User: The target is the [ribosomal protein bS18]-alanine N-acetyltransferase from Lactococcus, at a site that mixes acidic side chains with exposed aromatic and aliphatic ones.

Target sequence: MMLTIRALDSSHEHPAEAIFEVLSSVYEYSPWSLEYLKKDLALPYSHYYVALDSDKIIGFLAITKLINEIEITNLAVCKAYQRQNIAHRLFALILEQSEEEMLNDSETTLFLEVRASNVIAQKLYQNLGFEAYHTRKNYYQDPVEDAILMRKLI

Starting minibinder: GFLGLTLEEQMEELGELLALYLPDPDNFDMEDVTDDAAKIIAKRVGVTVPIPRKYIRIFRNIKRQAQQ

Here is the predicted structure of the unmutated complex.
């Protein structure tokens, strides 16, 4: 197995479809549609990082990067590749790149929102240094559920 | 729909909607966007709730850059 972690670039064919397949392998119903993925990939503030097994995308991390803030908008790793620190390696790439840019002046906040019931994801983020700081009541739909807001200063 | 619009069109639509809930849509903190306002905006533009907050952050970022 040859695992590579890097930024998604223009050389990838059909990247929205590949990312949708990763989401579909993890969720019964993908939280993002293929159409949303195509729009989000085209948005200049959206950045995607991928885990590759050879040439196959098997995991990804999506962010929205703005001045002094980075929102983690989606993270998924194919079930067969889980528990192999791939999520940590994706985050390590973002943290390395953000620290390099921070040497130019400013503190950056990483933040995210997660379903209150998603304890596995919350544990992952806590291990990455995120702290819960707010709860948005009845934020999610289908089903209705609170969101836990988490952040990390870097 | 909203996702089919250009970024410029999306920002214009959001600016108009935000003016209904903020005293100054050109200068605000994200804490000023209440959960109720975000839910109403999501319904008005036909998307799920996390998507409006992402685009509102982009809107604010553009306004702050324009003011330098």
């Amino acid at each position: 197995m040859m695992l590579t972690i890097r930024a998604l670039d223009s050389s990838h064919e059909h990247p929205a479809e590949a990312i949708f397949e990763v989401l579909s392998s993890v969720y019964e119903y993908s939280p993002w549609s293929l159409e949303y993925l195509k729009k989000d990939l085209a948005l200049p503030y959206s950045h995607y990082y991928v885990a590759l097994d050879s040439d196959k995308i098997i995991g990804f991390l999506a962010i929205t990067k703005l001045i002094n803030e980075i929102e983690i908008t989606n993270l998924a790793v194919c079930k067969a590749y889980q528990r192999q620190n791939i999520a940590h390696r994706l985050f390590a790439l973002i943290l390395e790149q953000s620290e390099e840019e921070m040497l130019n002046d400013s503190e950056t906040t990483l933040f995210l929102e997660v379903r209150a019931s998603n304890v596995i994801a919350q544990k992952l983020y806590q291990n990455l240094g995120f702290e819960a700081y707010h709860t948005r009541k009845n934020y999610y739909q289908d089903p209705v559920e609170d969101a836990i807001l988490m952040r990390k200063l870097i | 729909g909203f996702l089919g619009l250009t970024l410029e069109e999306q920002m214009e639509e959001l600016g108009e909607l935000l003016a209904l809930y903020l005293p100054d849509p050109d200068n605000f903190d994200m804490e000023d966007v209440t959960d109720d306002a975000a839910k109403i905006i999501a319904k008005r533009v036909g998307v799920t709730v996390p998507i409006p907050r992402k685009y509102i952050r982009i809107f604010r970022n553009i306004k702050r850059q324009a003011q330098q």

How do they meet?

Reply: All structures and outcomes here come from comparing computed predictions, not from measurement. The binder's third helix supplies most contacts. Its Lys54 forms a salt bridge with target Asp40 and hydrogen bonds with target Ser46 and Thr64, while nonpolar neighbors rest against target Tyr36, Tyr45 and Tyr139.

User: The first trial changes binder phenylalanine 28 to leucine, lysine 43 to arginine and asparagine 61 to phenylalanine. What happens?

Reply: Predicted affinity falls. Asn61 touches target Leu66 and hydrogen-bonds to the Ile67 backbone; Phe61 trades that bond for packing against Tyr45, Leu66 and Ile67. The other two positions lack steady contacts. Binder Arg60 loses its salt bridge to target Glu69, though the cause of the decline is not isolated.

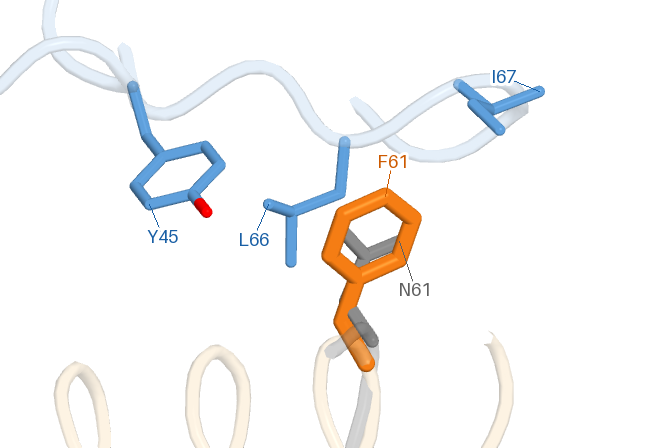
Asparagine 61 to phenylalanine beside target Tyr45, Leu66 and Ile67, with the old side chain gray, the new orange and the target blue. Here and below, any dashes link polar atoms that lie close in one sampled model; some don't hold up in repeat predictions, and the text doesn't count them.

User: And isoleucine 58 to tyrosine with isoleucine 62 to lysine?

Reply: The modelled interface deteriorates sharply against the start, still the running best. Both isoleucines lie against target Tyr45, and the variant has no reliable placement. Added bulk and charge may spoil that nonpolar contact.

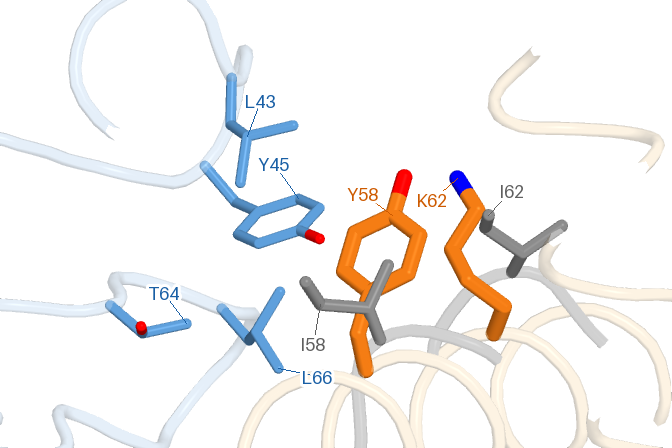
Isoleucine 58 to tyrosine and isoleucine 62 to lysine, near target Tyr45.

User: Lysine 39 to valine with proline 50 to serine?

Reply: This is computed to be strongly unfavorable, leaving the docking uncertain. Binder Lys39 only grazes target Lys137 and Asn138, but Pro50 sits against target Tyr139, a ring that small, polar serine may cover poorly.

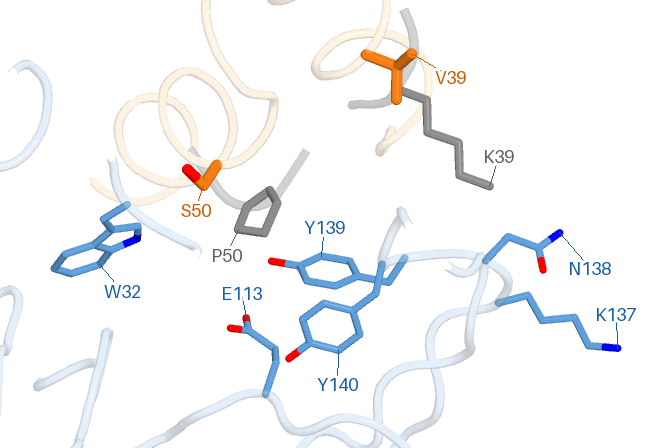
Proline 50 to serine and lysine 39 to valine, near target Asn138 and Tyr139.

User: Threonine 48 to serine with glutamine 67 to alanine?

Reply: Predicted affinity falls steeply. Neither original residue steadily touches the target, so contacts do not explain why the binder loses its defined position.

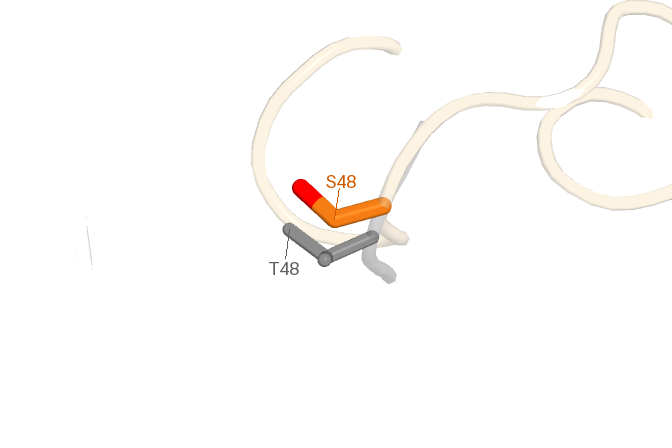
Threonine 48 to serine, with no target residue nearby.

User: Proline 50 to asparagine with asparagine 61 to phenylalanine?

Reply: The pair is predicted to be very harmful, with no dependable arrangement. Removing proline from target Tyr139 may contribute, although the bond to the target's Ile67 backbone is also forfeited.

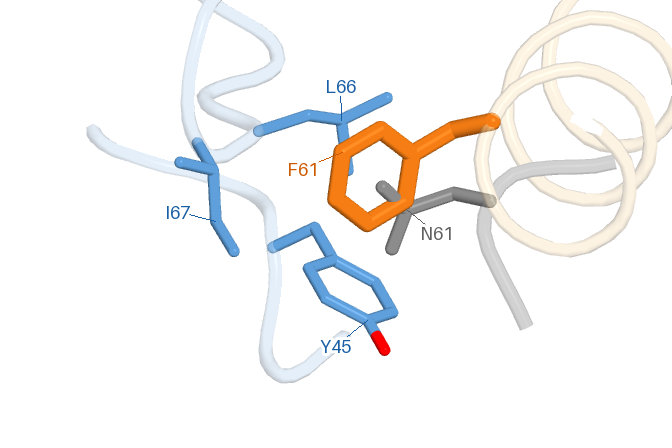
Asparagine 61 to phenylalanine, near target Tyr45, Leu66 and Ile67.

User: Lysine 54 to asparagine with arginine 57 to leucine?

Reply: The modelled interface deteriorates. Shorter, neutral Asn54 only brushes target Asp40 and Thr64, losing lysine's salt bridge and hydrogen bonds, a plausible cost. Leu57 meets target Glu71, whereas arginine lies against Phe111.

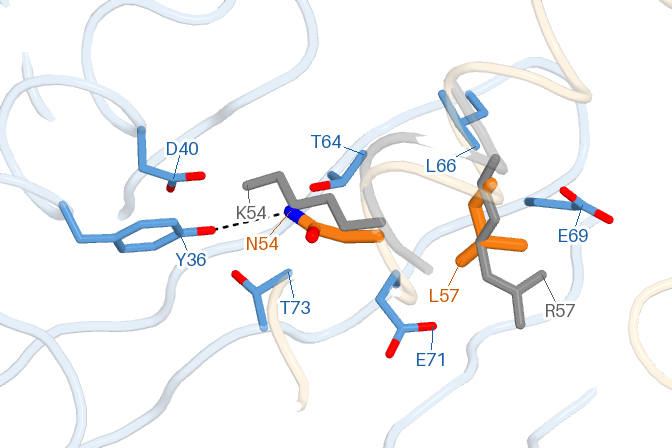
Lysine 54 to asparagine and arginine 57 to leucine, near target Asp40 and Glu71.

User: Proline 50 to leucine, arginine 53 to isoleucine and tyrosine 55 to serine?

Reply: Together they are computed to be highly unfavorable. The original residues contact target Tyr139, Arg136 and Leu43, respectively. No convincing complex emerges, so disrupted packing may outweigh any relief of repulsion between the arginines.

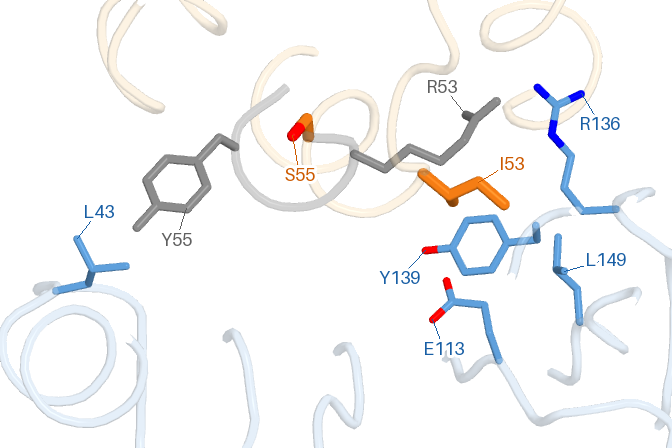
Arginine 53 to isoleucine and tyrosine 55 to serine, near target Arg136 and Leu43.

User: Glycine 4 to alanine, lysine 54 to alanine and arginine 60 to glutamine?

Reply: Predicted affinity falls a long way, and placement becomes unreliable. Gly4 hardly reaches target Lys39, but the other changes remove the charges paired with target Asp40 and Glu69. Alanine also cannot supply Lys54's hydrogen bonds.

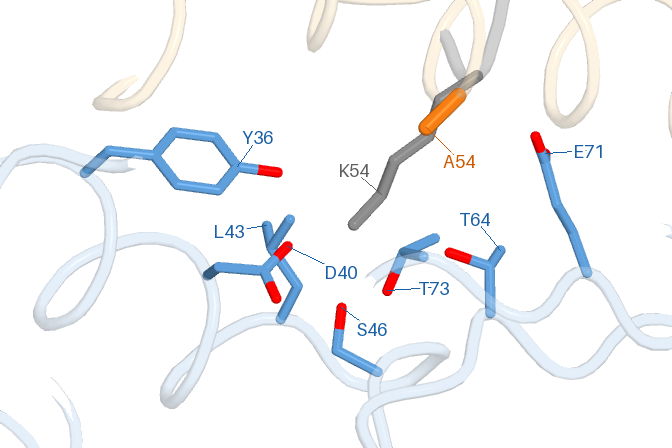
Lysine 54 to alanine, near target Asp40, Ser46 and Thr64.

User: Aspartate 35 to arginine with arginine 57 to lysine?

Reply: The modelled interface deteriorates badly, with no settled orientation. Binder Asp35 pairs with target Arg136, so reversing its charge probably brings repulsion. Lys57 might also fit target Phe111 differently.

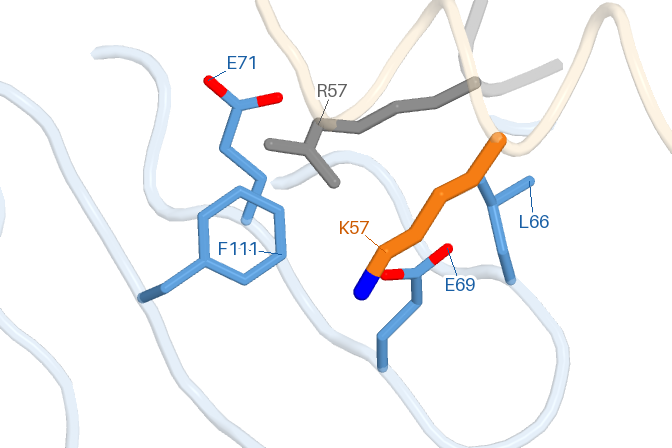
Arginine 57 to lysine, overlaid on the earlier pose near target Glu71 and Phe111.

User: Leucine 3 to lysine, proline 50 to alanine and isoleucine 58 to leucine?

Reply: These are predicted to be severely harmful. The original residues cover target Tyr36, Tyr139 and Tyr45, respectively. Disturbing all three aromatic contacts may explain why the variant cannot be placed with confidence.

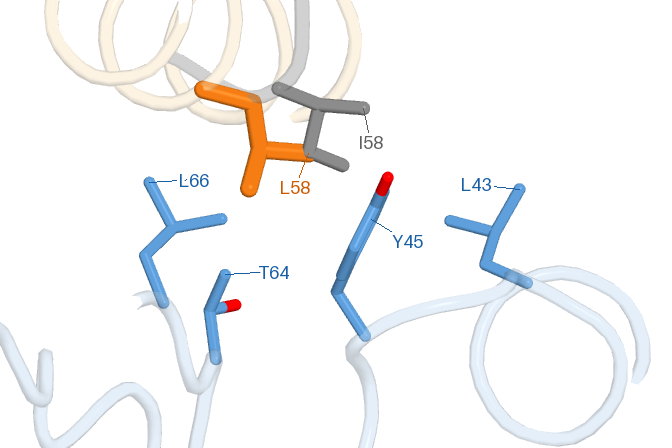
Isoleucine 58 to leucine, near target Tyr45 and Leu66.

User: Lysine 39 to tyrosine, arginine 53 to glutamate and lysine 54 to histidine?

Reply: Predicted affinity falls sharply, without a trustworthy pose. Position 39 starts out peripheral. Glu53 could in principle attract target Arg136, but shorter, mostly neutral histidine probably replaces lysine poorly at target Asp40.

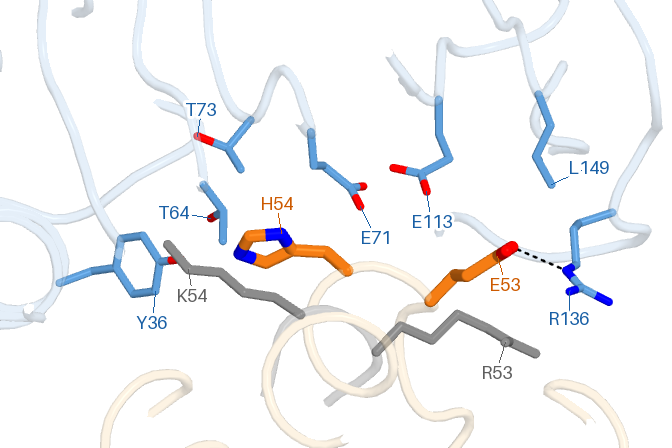
Lysine 54 to histidine and arginine 53 to glutamate, near target Thr64 and Arg136.

User: Leucine 3 to arginine, aspartate 35 to tyrosine and arginine 57 to valine?

Reply: The set is computed to be very unfavorable, and its docking is unresolved. It removes the acid paired with target Arg136 and replaces side chains resting on target Tyr36 and Phe111; any of these could matter.

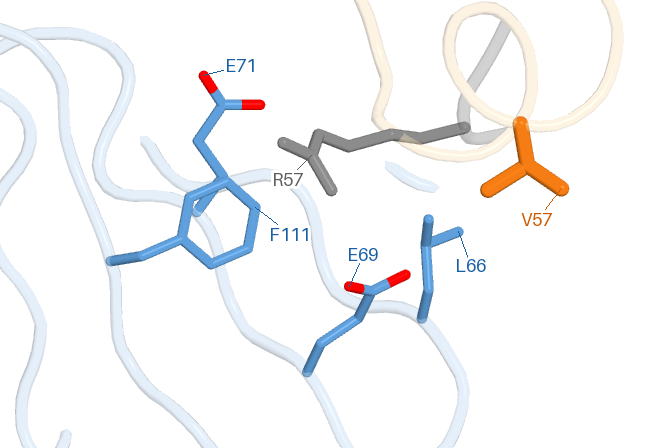
Arginine 57 to valine, superimposed on the earlier pose near target Leu66 and Phe111.

User: Aspartate 29 to glutamate with asparagine 61 to phenylalanine?

Reply: The modelled interface improves, making this the running best. Position 29 has no steady contact either way. Phe61 exchanges asparagine's hydrogen bond for packing across target Tyr45, Leu66 and Ile67, a patch that plausibly suits a nonpolar ring. Binder Leu3 and Leu7 gain contacts with target Glu35 and Leu43, while binder Pro50 and Gln65 lose theirs. Phe61 also appears in two losing trials, so its accompanying changes seem to matter.

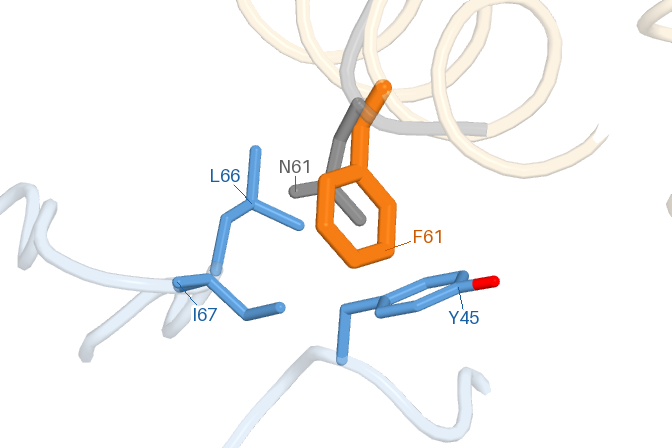
Asparagine 61 to phenylalanine, beside target Tyr45, Leu66 and Ile67.

User: Valine 47 to glutamine with arginine 60 to glutamine?

Reply: Predicted affinity rises, and both changes are kept. Neither position holds a steady contact before or after, as Arg60 already lacks its salt bridge in the running best. Binder Pro50 returns to target Tyr139, suggesting an indirect benefit.

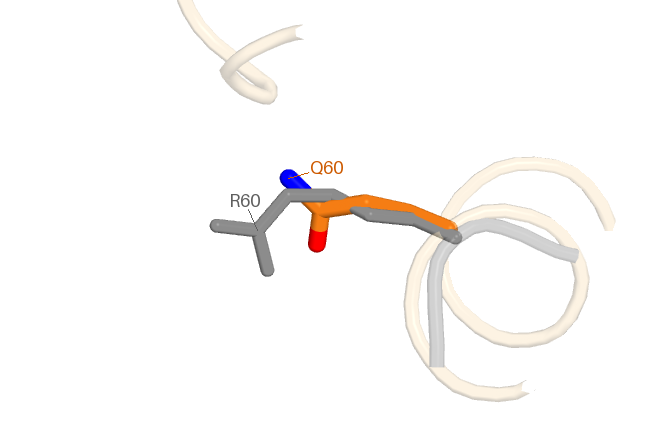
Arginine 60 to glutamine, with no target residue close by.

User: Leucine 5 to methionine, leucine 20 to glutamate and isoleucine 56 to valine?

Reply: This is predicted to be very harmful, leaving no clear binding mode. Only Leu5 steadily contacts the target, through a backbone hydrogen bond with target Lys39. Contacts explain little here; perhaps Glu20 unsettles the binder's fold.

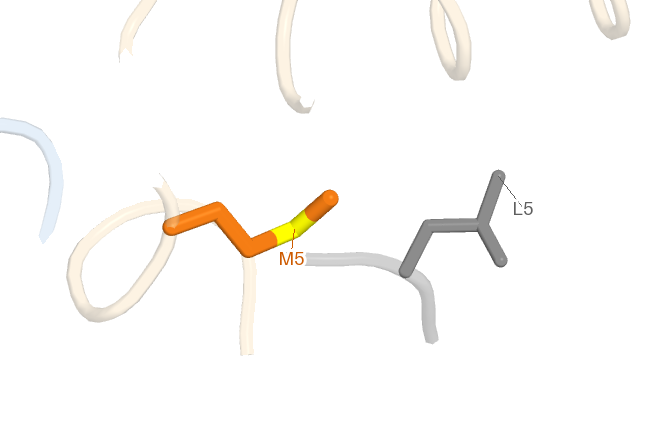
Leucine 5 to methionine, laid onto the earlier pose with no target residue close enough to draw.

User: Tyrosine 21 to histidine, proline 52 to alanine and glutamine 67 to lysine?

Reply: The trio is computed to be favorable and joins the running best. None steadily touches the target before or after. Alanine might stabilize the third helix better than proline, but that is conjecture.

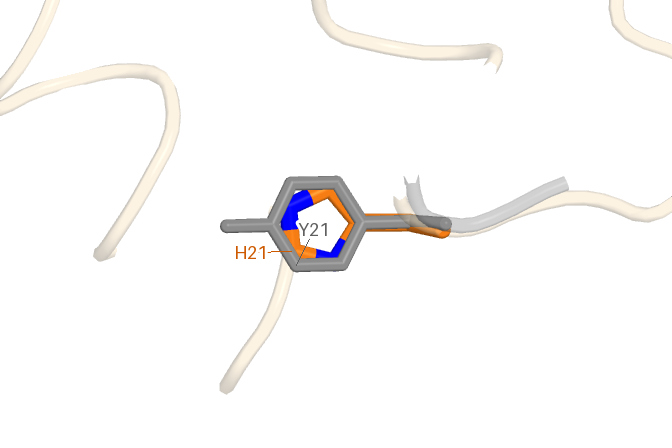
Tyrosine 21 to histidine, with no neighboring target residue.

User: Lysine 54 to arginine with arginine 57 to leucine?

Reply: Predicted affinity falls, so neither is kept. Arg54 preserves the salt bridge to target Asp40 and hydrogen bonds to Tyr36, Ser46 and Thr64, though its packing shifts from Thr64 to Thr73. Leu57 still touches target Leu66 and Phe111 but loses the salt bridge Arg57 now makes with target Glu71, a likely cost.

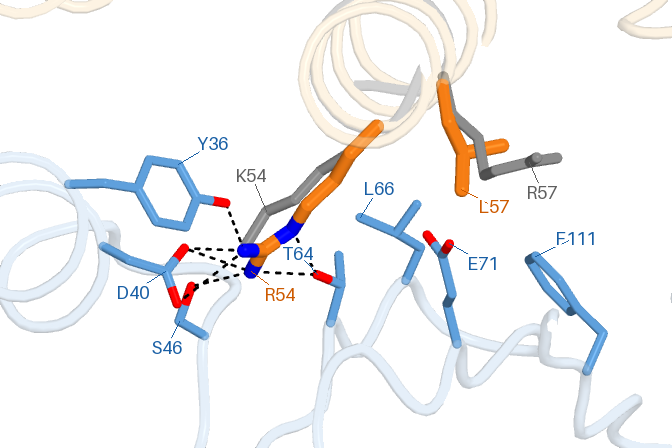
Lysine 54 to arginine and arginine 57 to leucine, near target Asp40, Glu71 and Phe111.

User: Which design is best overall, and what does this target want?

Reply: The design from trial 16, whose predicted affinity is far above the start's: GFLGLTLEEQMEELGELLALHLPDPDNFEMEDVTDDAAKIIAKRVGQTVPIARKYIRIFQFIKRQAKQ

It carries Glu29, Phe61, Gln47, Gln60, His21, Ala52 and Lys67, and its interface is confidently modelled.

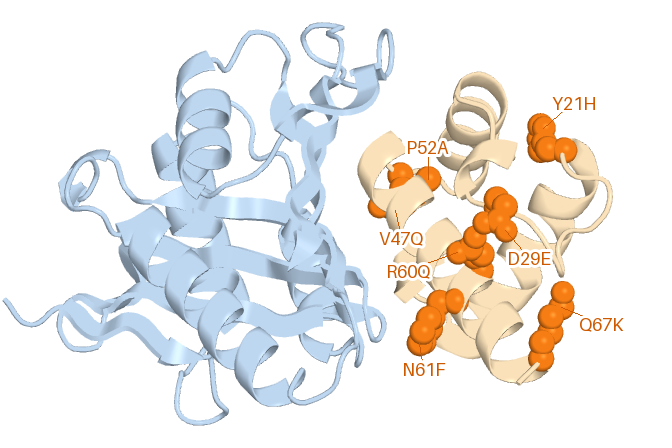
The final complex, with the target pale blue, the binder pale orange and changed side chains as orange spheres.

The predictions favor lysine at binder position 54 for target Asp40 and nearby hydroxyls, arginine at 57 for both charge at Glu71 and packing at Phe111, and aspartate at 35 opposite Arg136. Around these, they favor nonpolar binder side chains: Leu3 and Ile51 on target Tyr36, Leu7 on Leu43, Val49 and Pro50 on Tyr139, Ile58 on Tyr45, and Phe61 across Tyr45, Leu66 and Ile67.

They disfavor combinations that remove those charges or replace Leu3, Pro50 or Ile58, and even mild changes away from the interface can be costly. Because every trial combines changes, each single-position preference remains an inference.